Interviewer: The starting design is an 89-residue minibinder against a bacterial DUF2493 domain-containing protein.

The target is MNIAIVGGRDFNDYDKLEEVLFSSVAPEGDCIISGGAKGADSLAKQFANENFISFKEYPADWKNLGKSAGRIRNAEIIAQADYLIAFWDGVSKGTKHTIDLAKEKGIMSLVISY

The binder is NILKSEEFKKLVEYIWERLSDEDAKKAIRFVRWDLKYHKYKKNPGIDFEEFEKKFEEYYKSAYEKMVEKIGEELVEEILKMAKEIVENN

Folding the sequences together gives this model.
Amino acid sequence: MNIAIVGGRDFNDYDKLEEVLFSSVAPEGDCIISGGAKGADSLAKQFANENFISFKEYPADWKNLGKSAGRIRNAEIIAQADYLIAFWDGVSKGTKHTIDLAKEKGIMSLVISY
Amino acid sequence: NILKSEEFKKLVEYIWERLSDEDAKKAIRFVRWDLKYHKYKKNPGIDFEEFEKKFEEYYKSAYEKMVEKIGEELVEEILKMAKEIVENN
Repeated sequence: MNIAIVGGRDFNDYDKLEEVLFSSVAPEGDCIISGGAKGADSLAKQFANENFISFKEYPADWKNLGKSAGRIRNAEIIAQADYLIAFWDGVSKGTKHTIDLAKEKGIMSLVISY
Repeated sequence: NILKSEEFKKLVEYIWERLSDEDAKKAIRFVRWDLKYHKYKKNPGIDFEEFEKKFEEYYKSAYEKMVEKIGEELVEEILKMAKEIVENN
């Protein structure tokens, strides 16, 4: 399965992310997909690297798409995702938008509040 | 965090010294999941039942593949070292 990891750029709790992903990810069968931002995205990349798990990054094209780049990137991630894990501070609109896209697609989501 | 312990770091070094890069990566990944499973089993969190199910599915396949690649004796030695890490942490 493609497991999308999204979340706040200020999320810095690697131990919490590690605990969640150990219980959620099949290490040989799943691929972690993420947006390449700071915070949750970077920690997901670290987890994949430490555990030798397949990983694919979808960076935002800020140079060509401007302020729409993040939203477009998040839509692409959800289009590829079978499951969403979101680290959400309860206020980030970008993370909320991604959670809402997952609901619209009908994929399962795990939302971790911080 | 058991994965930050000095004993775990020494086990990782032991694995790298004895296995090819490809086999070592798979063995290290297996040990990381094995350590987390046994740690959680001693002190279950709210997600333990889901972790146990996913770990059991992974464990069967990974154990069999490692035995084919590096032999049962070395796999059991690695697992013995992992169990000692859990007991000491």

How does it sit?

Designer: Mainly on its second and third helices. From helix 2, Trp33 lies against target Phe22, Pro27, Phe47, Asn51 and Ile53, while Arg29, Arg32 and Lys36 pair with target glutamates. Helix 3 adds Phe51 and Tyr58. All structures and binding effects here, however plausible, are computed rather than measured.

Interviewer: What comes of mutating the binder's Asp47 to Ser, Lys54 to Met and Ala62 to Val?

Designer: A large predicted reduction against the start, our reference. Met54 reaches target Ala26, where lysine only grazed nearby residues, and the other two add nothing. Binder Lys36 stops packing against target Glu18, and binder Phe51 leaves target Phe22, though no single mutation can be blamed.

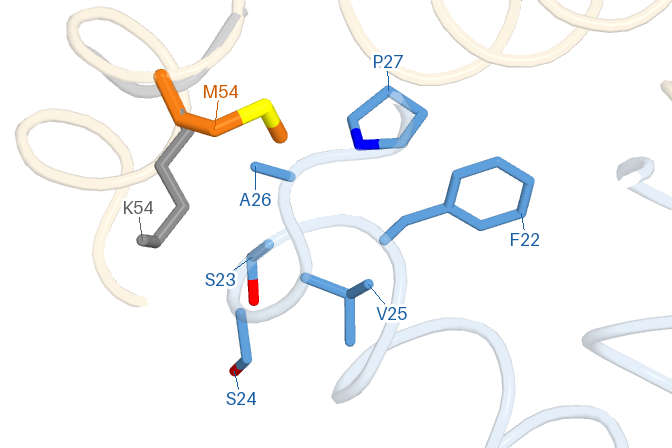
Lys54 to Met near target Ser23 to Ala26, with the old side chain gray, the new orange and target residues blue. In every panel, a dashed line is a polar contact in that particular model; the discussion ignores those that don't recur across predictions.

Interviewer: Does Asn1 to Lys with Trp33 to Val at least match the reference?

Designer: No, it is predicted to fall far short, with no reliable placement. Asn1 hydrogen-bonded to target Asp15 and Glu18, and valine is probably too small to cover Trp33's largely hydrophobic patch.

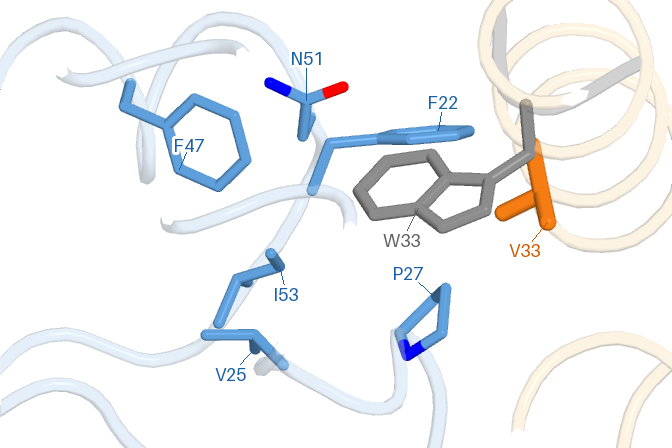
Trp33 to Val beside target Phe22, Pro27, Phe47 and Ile53.

Interviewer: Consider Lys25 to Tyr, Arg32 to Val and Glu50 to Asn. Do they raise, lower or preserve binding?

Designer: They lower predicted binding sharply, leaving the pose uncertain. Lys25 rested on target Phe52, and binder Glu50 had no lasting partner. Arg32 formed salt bridges with target Glu18 and Glu50 and a hydrogen bond with target Asn51, which valine's side chain cannot replace.

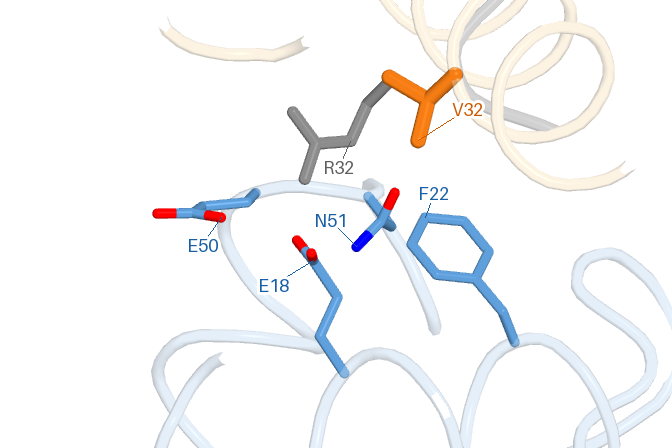
Arg32 to Val, overlaid on the earlier pose, near target Glu18, Glu50 and Asn51.

Interviewer: Does Lys25 to Tyr with Tyr58 to Phe tend to improve or spoil binding?

Designer: It spoils it badly in the prediction, and no convincing pose emerges. Tyr58 lay against target Pro27 and Glu28. Phenylalanine keeps that ring, so the old contacts offer little explanation.

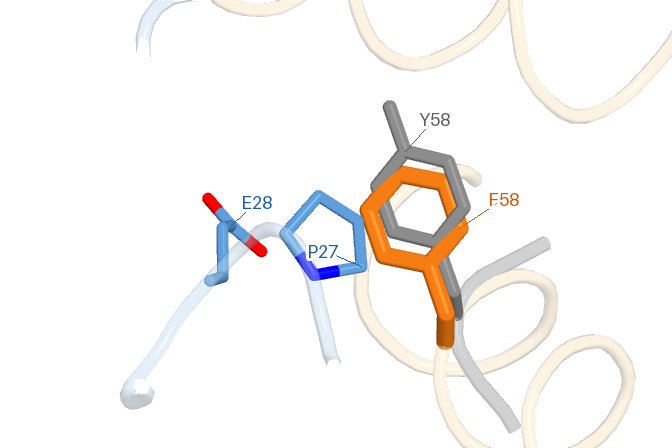
Tyr58 to Phe beside target Pro27 and Glu28.

Interviewer: Would Asn1 to Arg, Ile28 to Leu and Arg32 to Val make a stronger or weaker binder?

Designer: Much weaker, as modelled. Leu28 keeps isoleucine's contact with target Phe52, but Arg1 loses asparagine's hydrogen bonds. Val32 touches target Asn51 and Phe52, which seems poor compensation for two salt bridges.

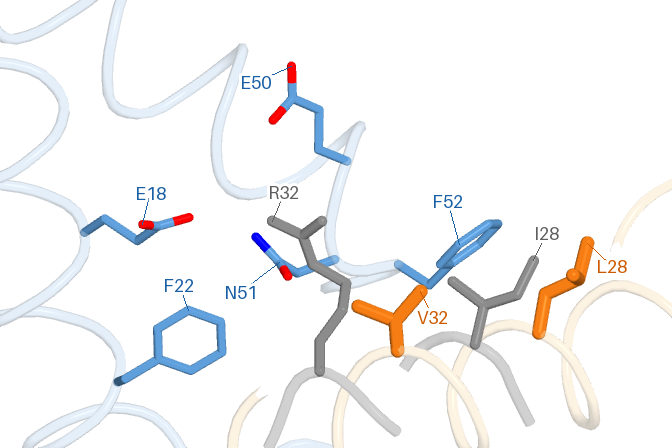
Arg32 to Val and Ile28 to Leu near target Glu50, Asn51 and Phe52.

Interviewer: What follows from Arg32 to Val, Lys36 to Val and Glu50 to Asp?

Designer: A steep predicted reduction, without a dependable pose. Arg32 and Lys36 both paired with target Glu18, so this acidic spot presumably misses its positive partners.

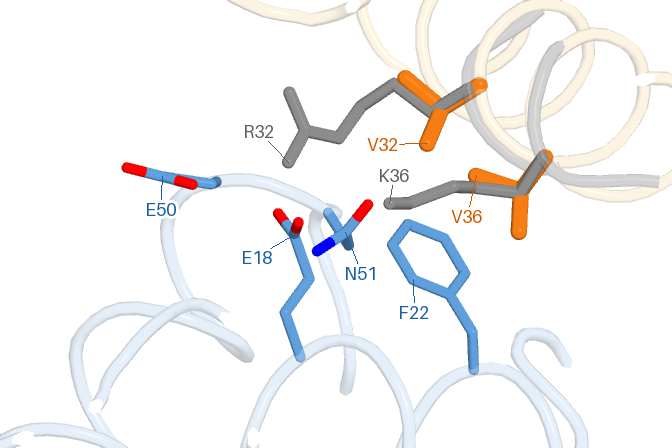
Arg32 to Val and Lys36 to Val, overlaid on the earlier pose, near target Glu18 and Phe22.

Interviewer: Does Arg29 to Glu with Phe51 to Leu clear the reference's bar?

Designer: No, it is expected to miss widely, and its placement is unresolved. Arg29 paired with target Glu28, which glutamate would likely repel. Binder Phe51 also gives up the ring that met target Phe22 and Ser23.

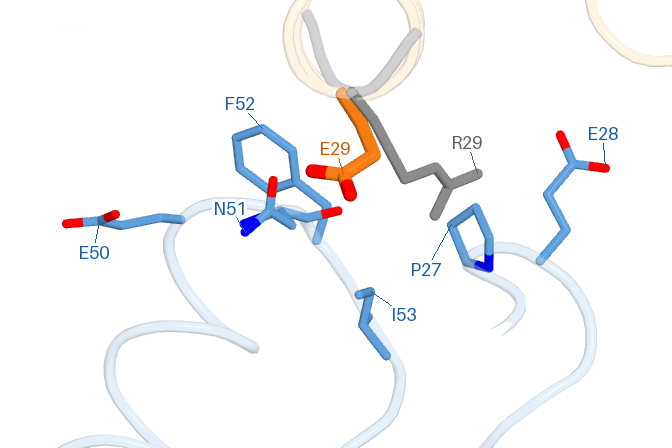
Arg29 to Glu, overlaid on the earlier pose, near target Pro27, Glu28 and Phe52.

Interviewer: Take Arg29 to Asn and Asp47 to Glu. Does binding rise, fall or hold?

Designer: It falls a long way in the model, with no trustworthy pose. Asp47 had no regular partner. Neutral, short asparagine cannot keep Arg29's salt bridge and may not reach the backbone of target Phe52, so charge and length could both matter.

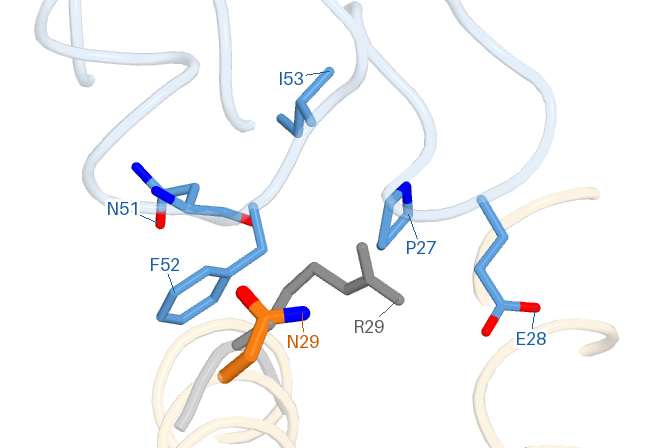
Arg29 to Asn near target Glu28, Asn51 and Phe52.

Interviewer: Do Leu3 to Phe, Trp33 to Phe and Asp47 to Leu help or hurt?

Designer: They help predicted binding, and this variant becomes the reference. The pose shifts. Phe3 adds target Glu18 to leucine's contact with target Phe22, and Leu47 meets target Ser23, where aspartate was idle. Phe33 retains only target Pro27, and binder Lys36 loses its salt bridge. New hydrophobic packing may outweigh those losses, but the credit belongs to the set.

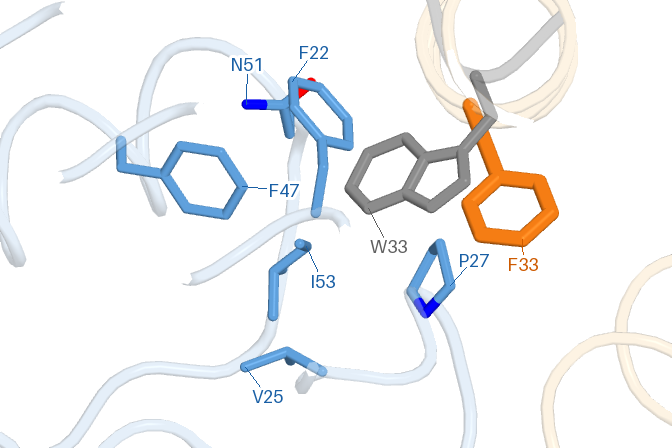
Trp33 to Phe near target Phe22, Pro27 and Ile53.

Interviewer: Stronger or weaker with Tyr40 to Leu and Tyr58 to Phe?

Designer: Far weaker by prediction, with no settled pose. After the shift, Tyr40 lay on target Phe22 and Ser23, which leucine may cover less well. Losing Tyr58's hydroxyl could also contribute.

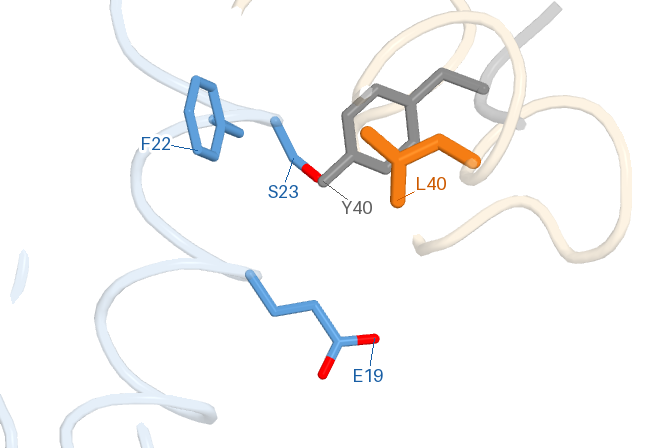
Tyr40 to Leu beside target Glu19, Phe22 and Ser23.

Interviewer: What is the outcome of Arg32 to Lys, Phe33 to Trp and Tyr58 to Phe?

Designer: A large computed reduction. Trp33 regains its broad patch and Phe58 keeps tyrosine's contacts. Lys32 still hydrogen-bonds to target Asn51 but loses both of arginine's salt bridges, suggesting that positive charge alone isn't enough.

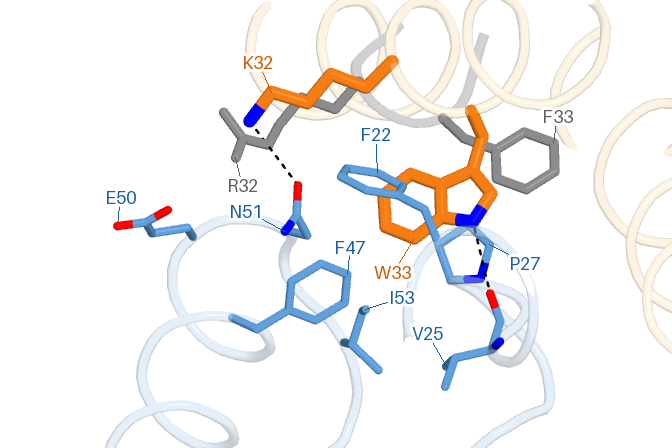
Phe33 to Trp and Arg32 to Lys near target Phe22, Pro27, Glu50 and Asn51.

Interviewer: Is a variant with Arg32 to Glu, Tyr40 to Phe and Phe51 to Ile at least as good as the reference?

Designer: No, it is predicted to be far worse and finds no clear placement. Glu32 would put negative charge where arginine paired with two target glutamates. Binder Tyr40 loses its hydroxyl, and binder Phe51 the ring that now met target Ser24 and Tyr83.

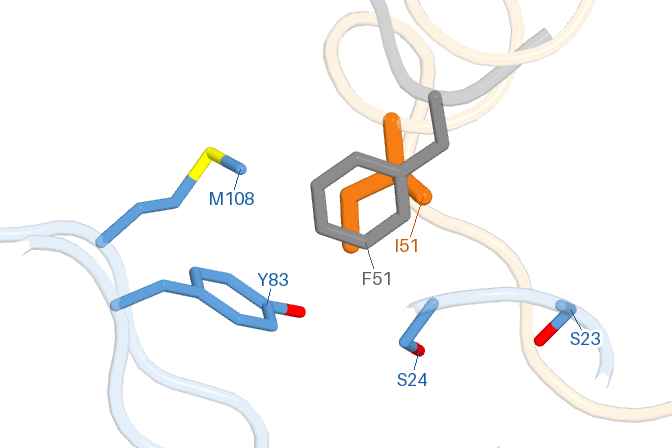
Phe51 to Ile near target Ser24 and Tyr83.

Interviewer: Consider Lys25 to Glu, Glu50 to Ile and Lys54 to Ala. Is binding raised, lowered or preserved?

Designer: Greatly lowered, the model says, with the pose in doubt. In this reference, binder Lys54 hydrogen-bonds to the backbone of target Ser24 and pairs with target Asp30; alanine's side chain can do neither. Binder Lys25's contact with target Phe52 and binder Glu50's with target Met108 are also at stake.

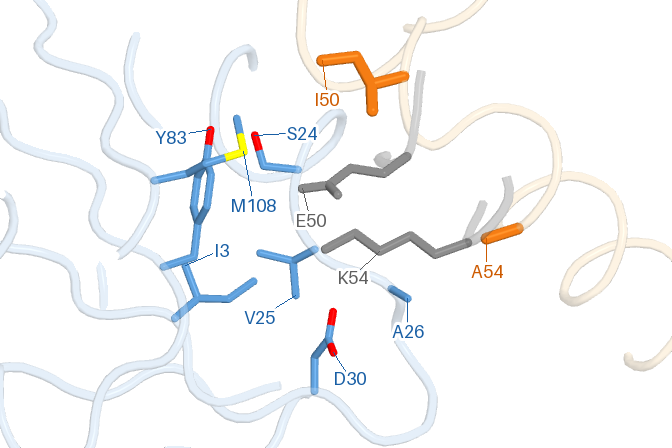
Lys54 to Ala and Glu50 to Ile near target Ser24, Asp30 and Met108.

Interviewer: Do Lys25 to Ser and Glu50 to His improve or spoil things?

Designer: They spoil predicted binding severely, and no firm pose appears. Serine probably cannot reach target Phe52 as lysine did, though histidine's effect near target Met108 can't be separated out.

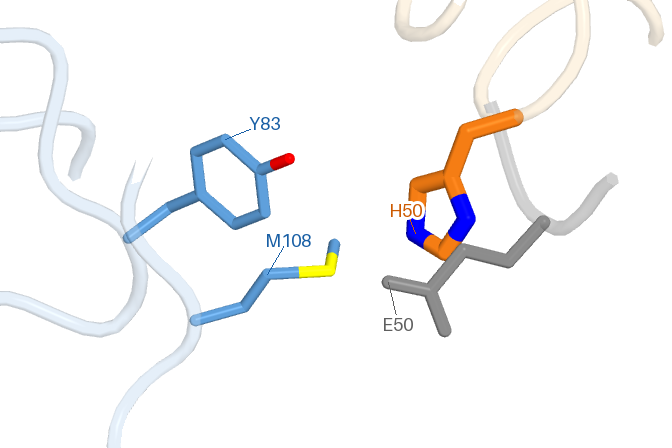
Glu50 to His near target Tyr83 and Met108.

Interviewer: Would you call Lys54 to Ile with Glu56 to Lys stronger or weaker?

Designer: Stronger, as predicted, and it becomes the reference. Ile54 trades lysine's polar bonds for packing against target Ser23, Ser24 and Val25, while position 56 stays out of contact. Binder Phe33 gains target Phe22 and Asn51, and binder Leu47 gains target Glu19, although binder Tyr40 loses its packing. A branched side chain may seat helix 3 better, but the charge reversal at 56 could contribute.

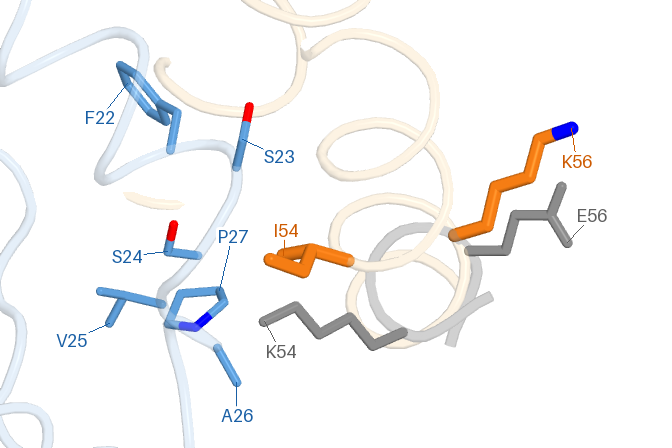
Lys54 to Ile near target Ser23, Ser24 and Val25, with the old binder overlaid on the new pose.

Interviewer: What results from Arg32 to Lys with Phe33 to Trp?

Designer: A predicted reduction. Trp33 adds target Phe47 to phenylalanine's contacts, but Lys32 holds only target Asn51. Losing arginine's salt bridges is the likelier cause, though neither mutation appears alone.

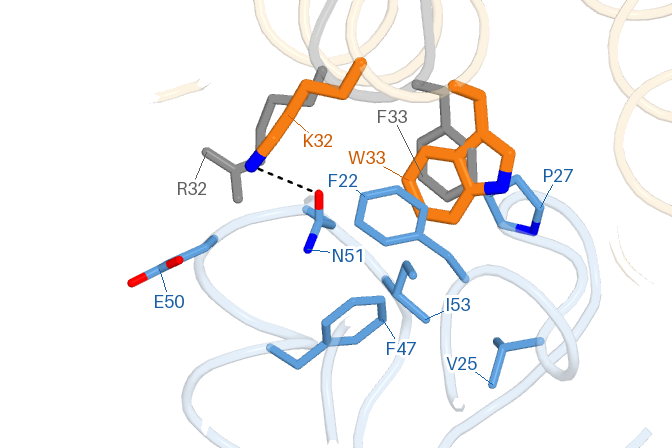
Phe33 to Trp and Arg32 to Lys near target Phe47, Glu50 and Asn51.

Interviewer: Which design is best overall?

Designer: The one carrying Leu3 to Phe, Trp33 to Phe, Asp47 to Leu, Lys54 to Ile and Glu56 to Lys. It is predicted to bind far better than the start, with a confidently modelled interface.

Its sequence is NIFKSEEFKKLVEYIWERLSDEDAKKAIRFVRFDLKYHKYKKNPGILFEEFEKIFKEYYKSAYEKMVEKIGEELVEEILKMAKEIVENN

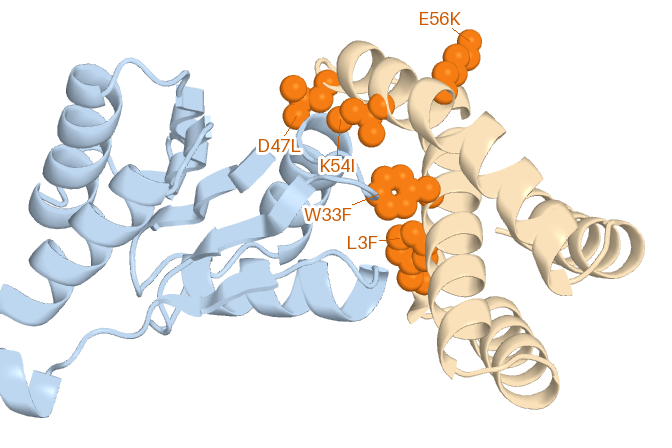
The final complex, with the target pale blue, the binder pale orange and side chains that differ from the start as orange spheres.

Interviewer: What does this target want from a binder?

Designer: The predictions favor hydrophobic cover bordered by long, positive side chains. Binder Phe3, Phe33 and Phe51 gather around target Phe22, aliphatic Leu47 and Ile54 lie along the stretch around target Ser23, and binder Tyr58 covers target Pro27. Binder Arg32 pairs with target Glu18 and Glu50, and binder Arg29 and Lys65 with target Glu28. Binder Lys25 and Ile28 rest on target Phe52, and binder Tyr40 hydrogen-bonds to target Glu19.

They disfavor shortening either arginine or reversing its charge, putting a small residue at 33, and replacing binder Lys25, Tyr40, Phe51 or Tyr58. Since mutations always came in groups, each of these preferences is an inference.